A tyrosine on a loop marked out this site on the target, a bacterial DUF971 domain-containing protein. Beside it ran strands that presented two leucines and a valine among polar side chains, including an aspartate. The binder was a helical minibinder of 76 residues. All structures and binding changes described here were computational predictions, and none was checked by measurement.

Target sequence: MNDRDRRMEQIIMPNAINLEDDAVVILWEDAHRSPFPHRYLRLRCPCANCVDEMSGKRTLDPDTVPKDVKAVDQLPAGKYGVQFLWTDAHYTGIYTYRVLRAACPCIICGESRAKANNSNGNSSETGGEIPGGDAS

Starting binder sequence: NIFDREFEELKRALRRLVVETRERLRRGRKPDEDWARILVRLANDFERQVDRGDEEDVRRAGMFLYRIFRRNFASQ

A model of the two together, with the target as the first chain:
Amino acid sequence: MNDRDRRMEQIIMPNAINLEDDAVVILWEDAHRSPFPHRYLRLRCPCANCVDEMSGKRTLDPDTVPKDVKAVDQLPAGKYGVQFLWTDAHYTGIYTYRVLRAACPCIICGESRAKANNSNGNSSETGGEIPGGDAS
Amino acid sequence: NIFDREFEELKRALRRLVVETRERLRRGRKPDEDWARILVRLANDFERQVDRGDEEDVRRAGMFLYRIFRRNFASQ
């Protein structure tokens, strides 16, 4: 049996995605709260205009993104992702919930990533941001 | 065929929405300058995408334009 039928249950879903003045705030079904600064997410847009498909290098020039950029609308994208409409009129990126949860900027998650950087990052993948991702 | 007709009808409806958006910005009391810039850029991008984008891209771009249009003009 592929355990990943059970691991589909490990994807933590948002209960709410709120576009607030200073952040995109996600309240997750496990009650965790992720306050994403708008520019933080915009600079992490994964679309083909922001990342070169062939090389994987980020092609987005941060200086073309206004410092006051905000997400002003959202649409579900598939079962496990969301698109945002940005005030620079960008909308083509699909952010999966798994990626969003792993990128949570809260103090607790930030401290976990900082500790992982101290110990050469590799150990953080065993601790991952994804609950139930133990299969390590 | 019937799917081509549906998509052409969608494109015509969204082109009308672009025209209406530009007219409201020109004649009406504008939203703040950020919203006006978003609406103009979306309308311009949609016009480029409607001829070159696949159906899913056109539908999603049109949905964002429609939602922002309603937010800014439905109460006027």
């Amino acid at each position: 049996m592929n355990d990943r039928d059970r691991r589909m249950e490990q994807i933590i879903m948002p209960n709410a995605i709120n576009l607030e003045d200073d952040a995109v705030v996600i309240l997750w079904e496990d009650a965790h709260r992720s306050p994403f600064p708008h520019r933080y997410l915009r600079l992490r847009c994964p679309c083909a205009n922001c990342v070169d498909e062939m090389s994987g290098k980020r092609t987005l020039d941060p200086d073309t993104v206004p410092k006051d950029v905000k997400a002003v609308d959202q649409l579900p994208a598939g079962k496990y992702g969301v698109q945002f409409l940005w005030t620079d009129a960008h909308y083509t990126g699909i952010y999966t919930y798994r990626v969003l949860r792993a990128a949570c900027p809260c103090i607790i998650c930030g401290e976990s990533r900082a500790k992982a950087n101290n110990s050469n990052g590799n150990s953080s993948e065993t601790g991952g941001e994804i609950p139930g991702g133990d299969a390590s | 065929n019937i799917f081509d007709r549906e998509f052409e009808e969608l494109k015509r409806a969204l082109r009308r929405l672009v025209v209406e958006t530009r007219e409201r910005l020109r004649r009406g009391r504008k939203p703040d300058e950020d919203w006006a810039r978003i609406l103009v850029r979306l309308a311009n991008d949609f016009e480029r995408q409607v001829d070159r984008g696949d159906e899913e891209d056109v539908r999603r771009a049109g949905m964002f334009l429609y939602r922002i249009f309603r937010r800014n003009f439905a109460s006027q």

The starting binder, which served as the first lead, met the target with helices 2 and 3. Its Phe64 lay among the target's Leu75, Leu85, Tyr91 and their neighbors, its Asp45 and Gln49 hydrogen-bonded to Tyr91, and its Arg67 and Arg71 formed salt bridges with the target's Asp73. Throughout, residues numbered 72 or higher are the target's, and the rest are the binder's.

In trial 1, the binder carrying Q49I/F64I was predicted to underperform the starting design. The variant could not be placed reliably on the target, so its contacts were unknown. Isoleucine could neither make the hydrogen bond from Gln49 to the target's Tyr91 nor offer the broad ring of Phe64, and either loss may have mattered.

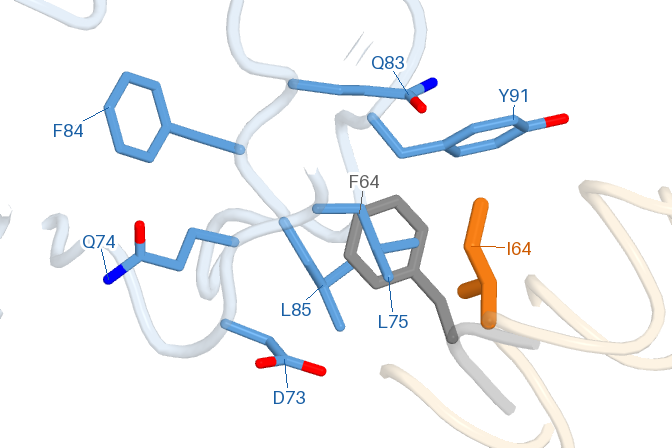
F64I is shown near target Leu75, Leu85 and Tyr91, with the old side chain gray, the new one orange and target residues blue. Each close-up shows one of several predicted models, with close polar atoms joined by dashes; the description keeps to bonds found in a majority of the models.

With E6D/I68F introduced in trial 2, predicted affinity rose, and this variant became the current lead. On helix 3, Ile68 had touched only the target's Leu85, whereas Phe68 also reached Val72. Loop residue 6 had no lasting target contact in either form. Wider nonpolar coverage may have helped, although the mutations were not tested apart, and the binder lost the Trp35 contact with Val72 and the Gln49 bond to Tyr91.

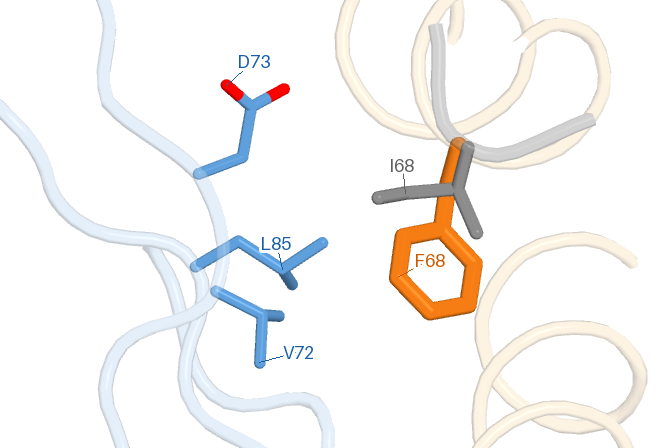
I68F is shown with target Val72, Asp73 and Leu85.

The D45E/R60L mutant of trial 3 was expected to bind about as well as the current lead and was not kept. Glu45 preserved both the hydrogen bond and the packing with the target's Tyr91. Leu60 gave up the arginine's hydrogen bonds to Gln83 and the Pro76 backbone but rested against Gln83 and Tyr91, so nonpolar contact may have compensated.

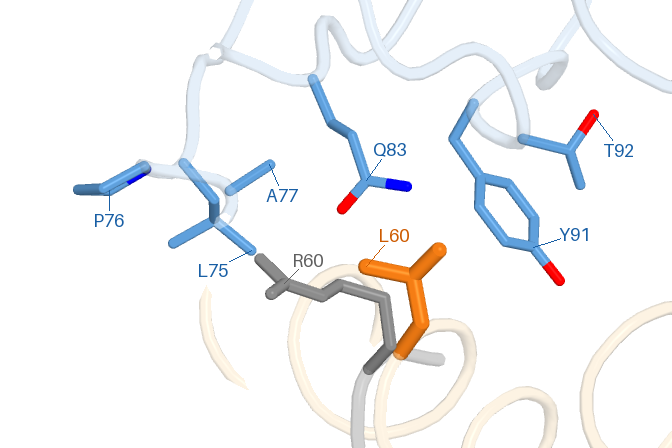
R60L is shown with target Leu75, Pro76, Gln83 and Tyr91.

For D34T/F68I in trial 4, the computed change in binding was an increase. Asp34 had made no stable contact, while Thr34 on helix 2 settled against the target's Thr87. Position 68 returned to isoleucine and let go of Val72, which the binder's Trp35 touched again. The new threonine contact plausibly helped, and a ring at 68 appeared dispensable. The current lead now carried E6D/D34T.

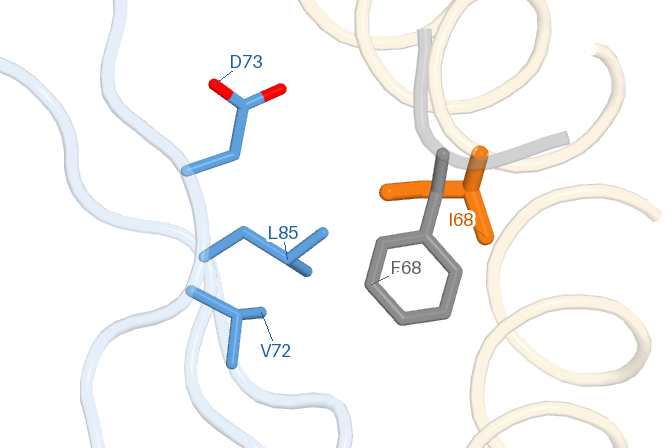
F68I is shown beside target Val72, Asp73 and Leu85.

In trial 5, the binder carrying I38F/R67N fell far short of the current lead in predicted binding. Asn67 still touched the target's Leu75 but lost the salt bridge to Asp73. Phe38 added Thr87 to the isoleucine's contacts with Leu85 and Ala89, and the binder shifted, parting Thr34 from Thr87. The missing charge, the added bulk or both could have been responsible.

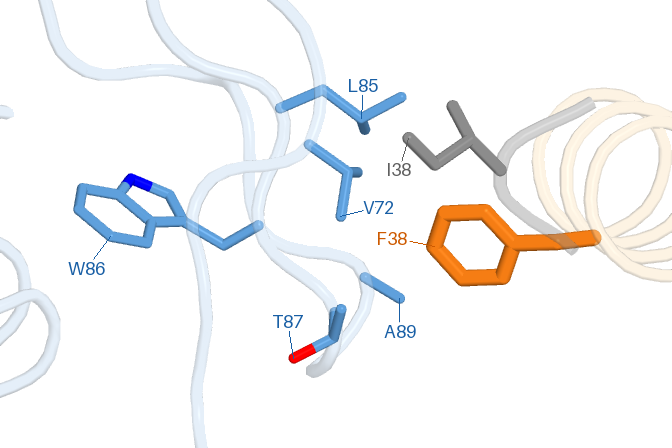
I38F is shown near target Leu85, Thr87 and Ala89, with the old binder laid onto the new pose.

With R41K/F64H introduced in trial 6, modelled affinity fell sharply. Lys41 lay against the target's Ala89 just as arginine had. His64 formed hydrogen bonds to Asp73 and Gln83 but no longer reached Gln74 or Leu85, and the binder's Arg60 lost its own bond to Gln83. New polar bonds were probably a poor exchange for a hydrophobic ring between two leucines.

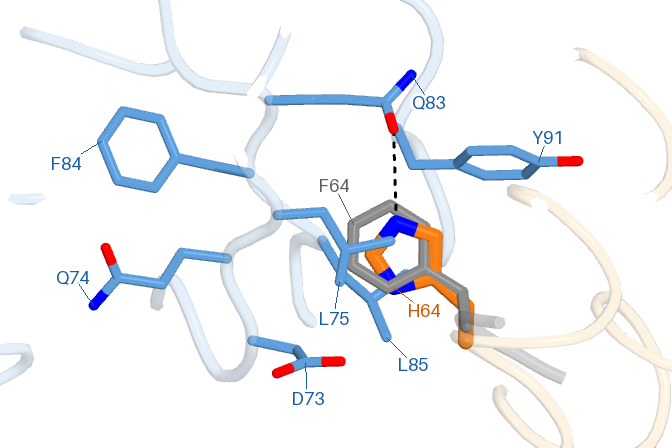
F64H is shown among target Asp73, Leu75, Gln83, Leu85 and Tyr91.

The R41K/A61L mutant of trial 7 was predicted to bind far more avidly than the current lead, and it took over that role. Lys41 again kept the contact with the target's Ala89. Leu61 met Tyr91 as alanine had, but with a larger nonpolar side chain, and the binder's Arg67 gained a hydrogen bond to the Gln74 backbone. Fuller packing against the tyrosine was a likely explanation, though A61L was never tested alone.

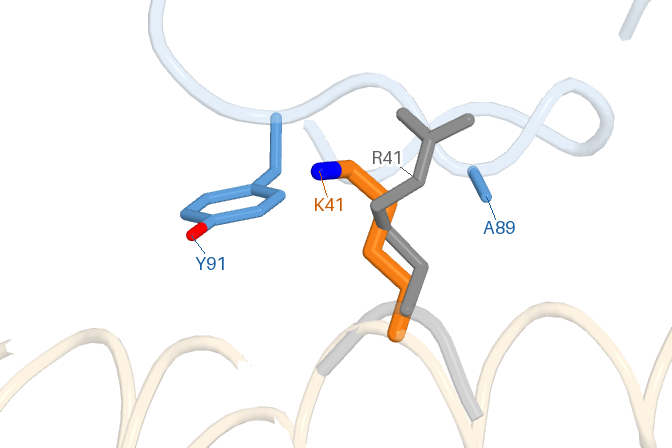
R41K is shown with target Ala89 and Tyr91.

For T34N/R67Y in trial 8, the prediction was a large decrease in binding. Asn34 lost the threonine's hold on the target's Thr87. Tyr67 only grazed Asp73 and Leu75, where arginine had supplied a salt bridge to Asp73 and a bond to the Gln74 backbone. As in trial 5, a neutral residue seemed ill suited to face the aspartate, although a second mutation again clouded the cause.

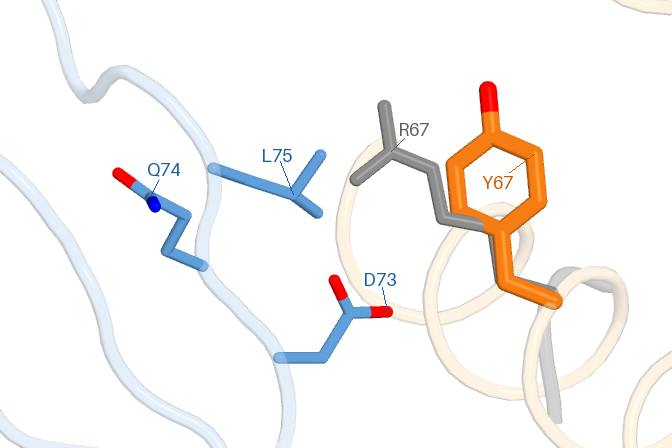
R67Y is shown beside target Asp73, Gln74 and Leu75.

In trial 9, the binder carrying L42Y/R60V was computed to underperform the current lead by a wide margin. Tyr42 kept the leucine's contacts with the target's Leu85 and Tyr91 and added Ala89, but the binder's Asp45 came away from Tyr91, perhaps crowded out by the ring. The short Val60 lost the arginine's packing against Leu75 and Ala77 along with its hydrogen bond to Gln83.

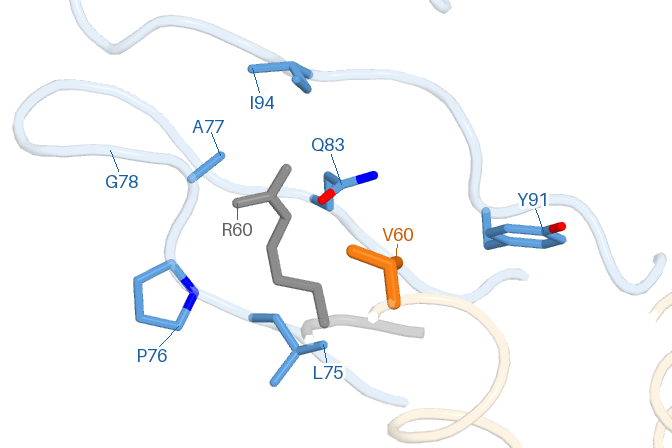
R60V is shown with target Leu75, Ala77, Gln83 and Tyr91.

With F64Q/R67L introduced in trial 10, predicted affinity dropped steeply. No dependable model of the complex emerged, so only the old contacts offered an explanation. Phe64 had touched seven target residues and Arg67 had paired with Asp73, and removing ring and charge together probably left helix 3 with little grip on the strands.

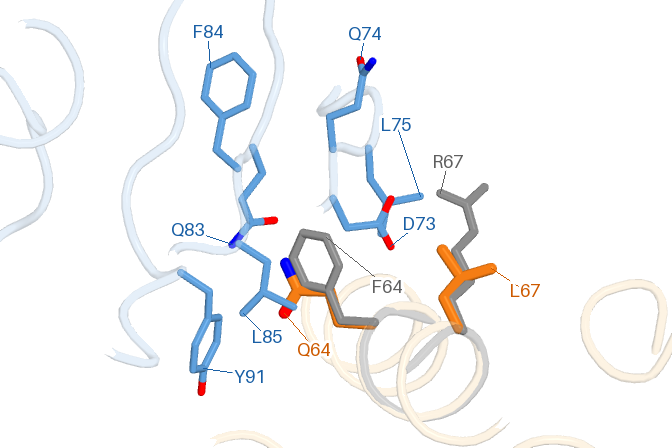
F64Q/R67L is shown near target Asp73, Leu75, Leu85 and Tyr91, with the variant laid onto the earlier design's pose.

The D54P/E56D mutant of trial 11 was expected to bind much as the current lead did, and the lead stayed unchanged. Neither loop position 54 nor position 56 on helix 3 engaged the target consistently, before or after mutation. That fitted the lack of effect from a more rigid residue and a shorter acid.

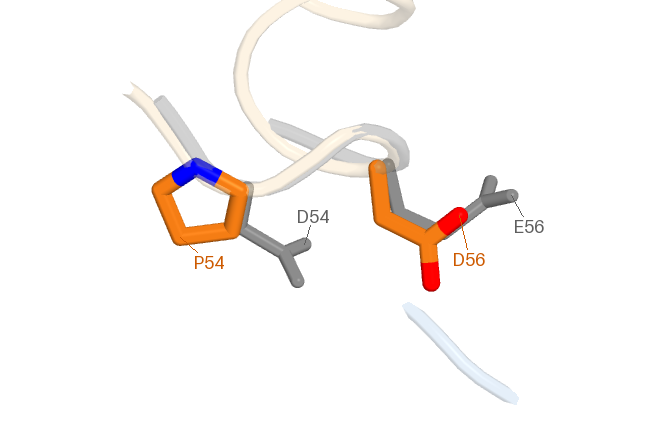
D54P/E56D is shown with no target residue near enough to be drawn.

For D6P/W35M in trial 12, computed binding was essentially unchanged, and neither mutation was carried forward. Loop residue 6 remained out of steady contact, while Met35 took the tryptophan's place against the target's Val72. A flexible nonpolar chain apparently covered this small valine about as well as a large ring.

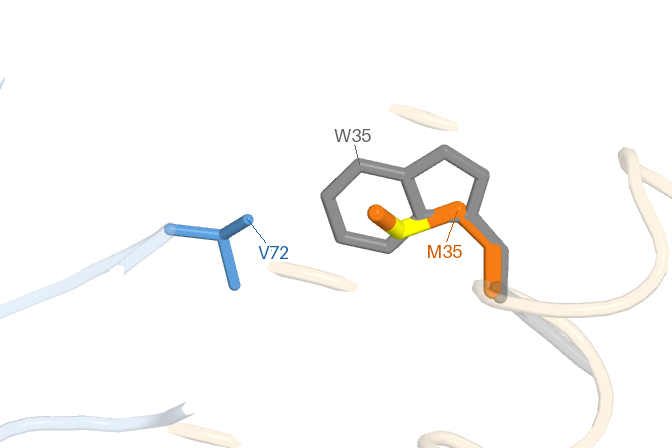
W35M is shown beside target Val72.

In trial 13, the binder carrying R60M/L61W was predicted to bind far more weakly than the current lead. Met60 stayed against the target's Leu75 and Ala77 but lost the hydrogen bond to Gln83. Trp61 still met Tyr91, yet the binder's Asp45 stopped packing there and Arg67 lost its bond to the Gln74 backbone. Since a nonpolar residue at 60 had been tolerated in trial 3, an oversized tryptophan was the likelier cause.

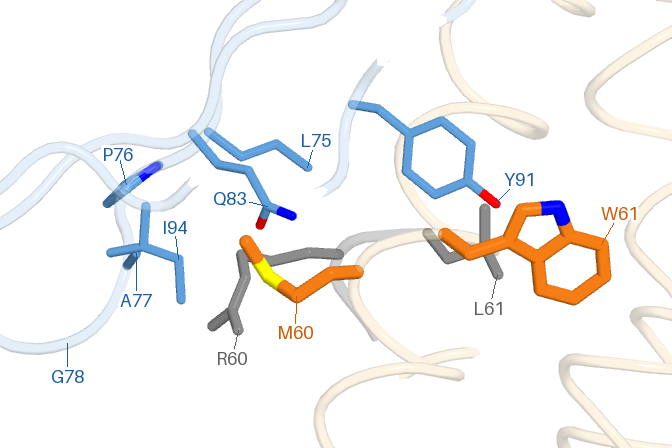
R60M/L61W is shown with target Leu75, Ala77, Gln83 and Tyr91.

With W35F/R37Y introduced in trial 14, modelled affinity held steady, and the current lead was retained. Phe35 maintained the contact with the target's Val72. Tyr37 lay against Asp88 and Ala89, where arginine had merely brushed Ala89. That gain on helix 2 may have been offset on helix 3, where Arg60 left Ala77 and Arg67 lost its bond to Gln74.

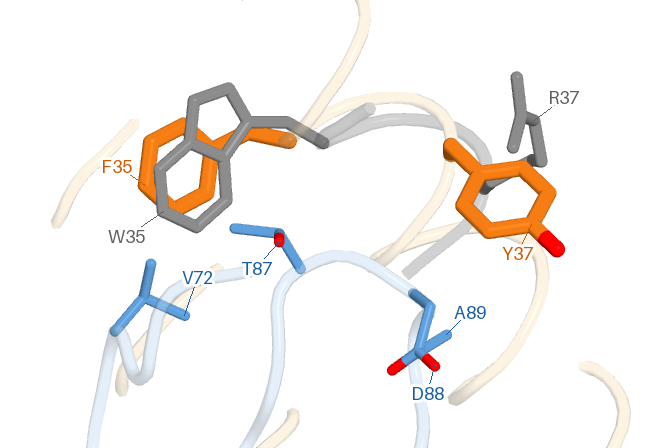
W35F/R37Y is shown with target Val72, Thr87, Asp88 and Ala89.

The D45S/R60K mutant of trial 15 was expected to bind far less avidly than the current lead. Ser45 scarcely reached the target's Tyr91, losing the aspartate's hydrogen bond and packing. Lys60 left Ala77 but kept the Leu75 contact and the Gln83 bond, and added a bond to the Pro76 backbone. Because lysine preserved so much, the loss at the tyrosine seemed the more probable cause.

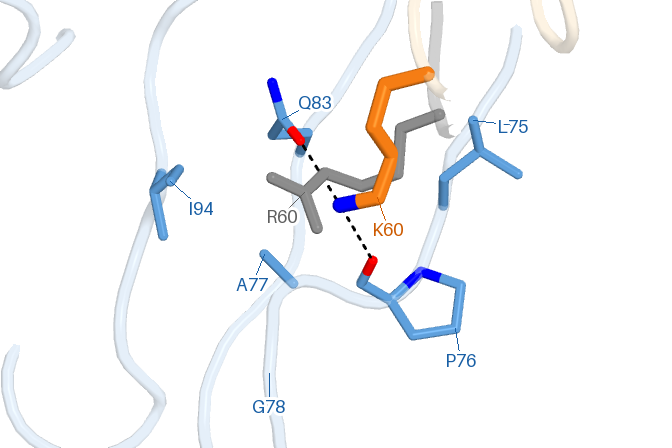
R60K is shown near target Leu75, Pro76, Ala77 and Gln83.

For D45L/R71E in trial 16, the computed effect on binding was a large decrease. Leu45 touched the target's Tyr91 but could not accept a hydrogen bond from its hydroxyl. Glu71 lost the arginine's bond to the Val72 backbone, and its negative charge may have been unwelcome near Asp73. Helix 2 also lost the Ile38 contacts with Leu85 and Ala89 and the Leu42 contact with Tyr91.

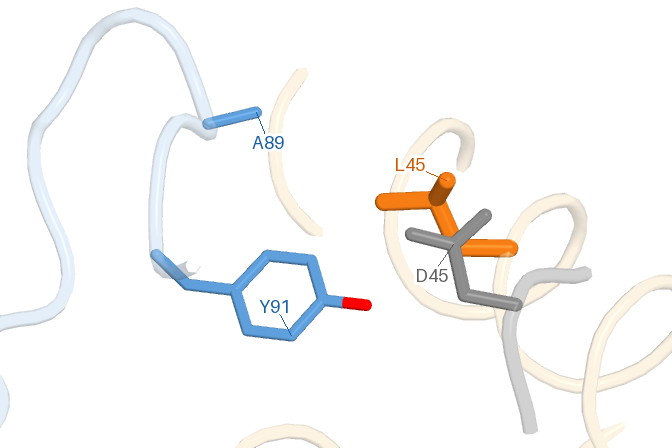
D45L is shown beside target Ala89 and Tyr91.

In trial 17, the binder carrying L42Y/Q49D trailed far behind the current lead in predicted binding. Tyr42 kept the target's Leu85 and Tyr91 as neighbors and gained packing and a backbone hydrogen bond at Ala89, while Asp49 lost only a glancing contact with Tyr91. These contacts did not explain the drop. Both variants containing L42Y fared poorly, however, hinting that a bulky, polar ring fitted badly there.

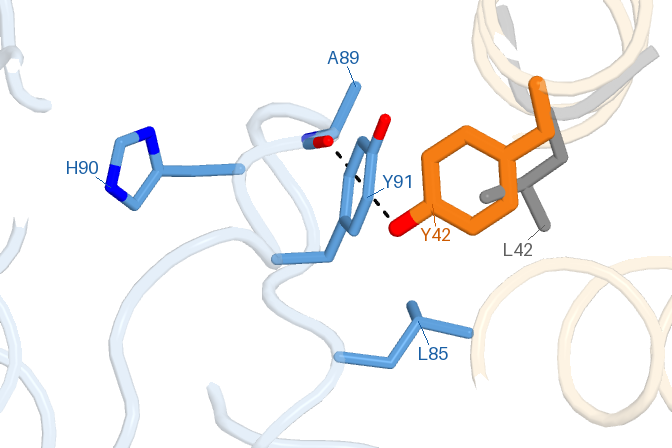
L42Y is shown with target Leu85, Ala89, His90 and Tyr91.

With F64I/R71K introduced in trial 18, predicted affinity fell. Ile64 retained the target's Leu75, Leu85 and Tyr91 but no longer reached Asp73, Gln74, Gln83 or Phe84, and Lys71 lost the hydrogen bond to the Val72 backbone. As in trial 1, the decline was milder than in variants with histidine or glutamine at 64, suggesting that a nonpolar substitute did part of the ring's job.

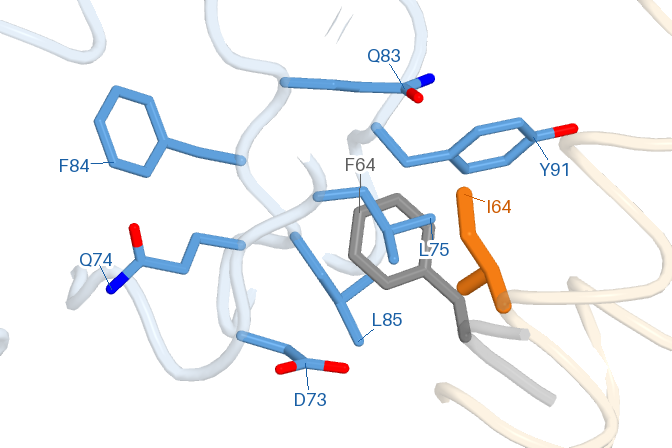
F64I is shown among target Leu75, Gln83, Phe84, Leu85 and Tyr91.

The D45W/R71I mutant of trial 19 was expected to bind less avidly than the current lead. Trp45 leaned on the target's Tyr91 without a hydrogen bond, and the binder's Phe64 lost touch with that tyrosine. Ile71 could not replace the arginine's bond to the Val72 backbone. Nonpolar bulk apparently failed to make up for the missing polar contacts.

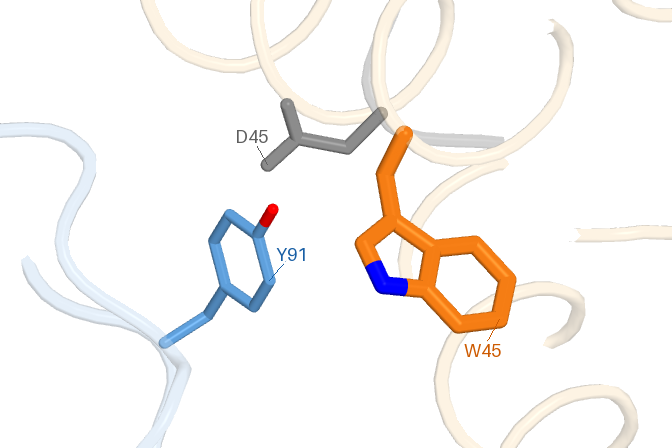
D45W is shown beside target Tyr91.

The best design overall came from trial 7. It carried E6D/D34T/R41K/A61L, had a confidently modelled interface, and was predicted to bind far better than the starting binder.

Final binder sequence: NIFDRDFEELKRALRRLVVETRERLRRGRKPDETWARILVKLANDFERQVDRGDEEDVRRLGMFLYRIFRRNFASQ

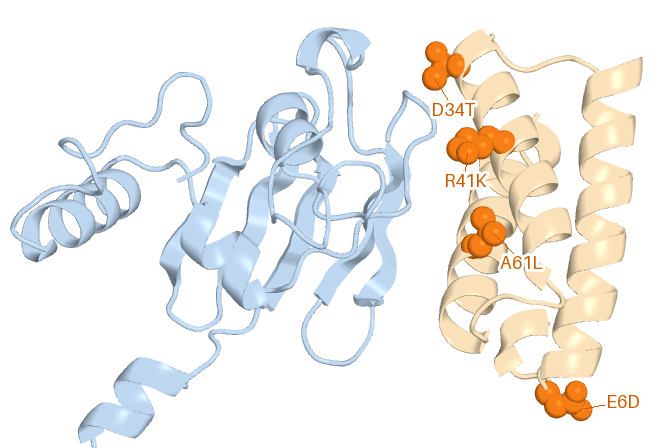
The whole final complex is shown with the target pale blue, the binder pale orange and side chains that differ from the start as orange spheres.

The predictions favored a hydrophobic center over the target's Leu75, Leu85 and Tyr91, built from the binder's Phe64, leucines at 42 and 61, and Ile38, Met63 and Ile68. Around it they favored specific polar partners: an acid at 45 for Tyr91, arginine at 67 for Asp73 and the Gln74 backbone, and arginine at 71 for the Val72 backbone. Thr34 and Lys41 covered the target's loop at Thr87 and Ala89. Position 35 accepted several nonpolar side chains, and Arg60, which bonded to Gln83, gave way to leucine in one variant without a net cost.

Because mutations came in pairs, the lessons for single positions remained inferences. On that footing, the predictions favored keeping polar or smaller residues out of 64, avoiding large rings at 38, 42 and 61, and preserving the charged, hydrogen-bonding side chains at 45, 67 and 71.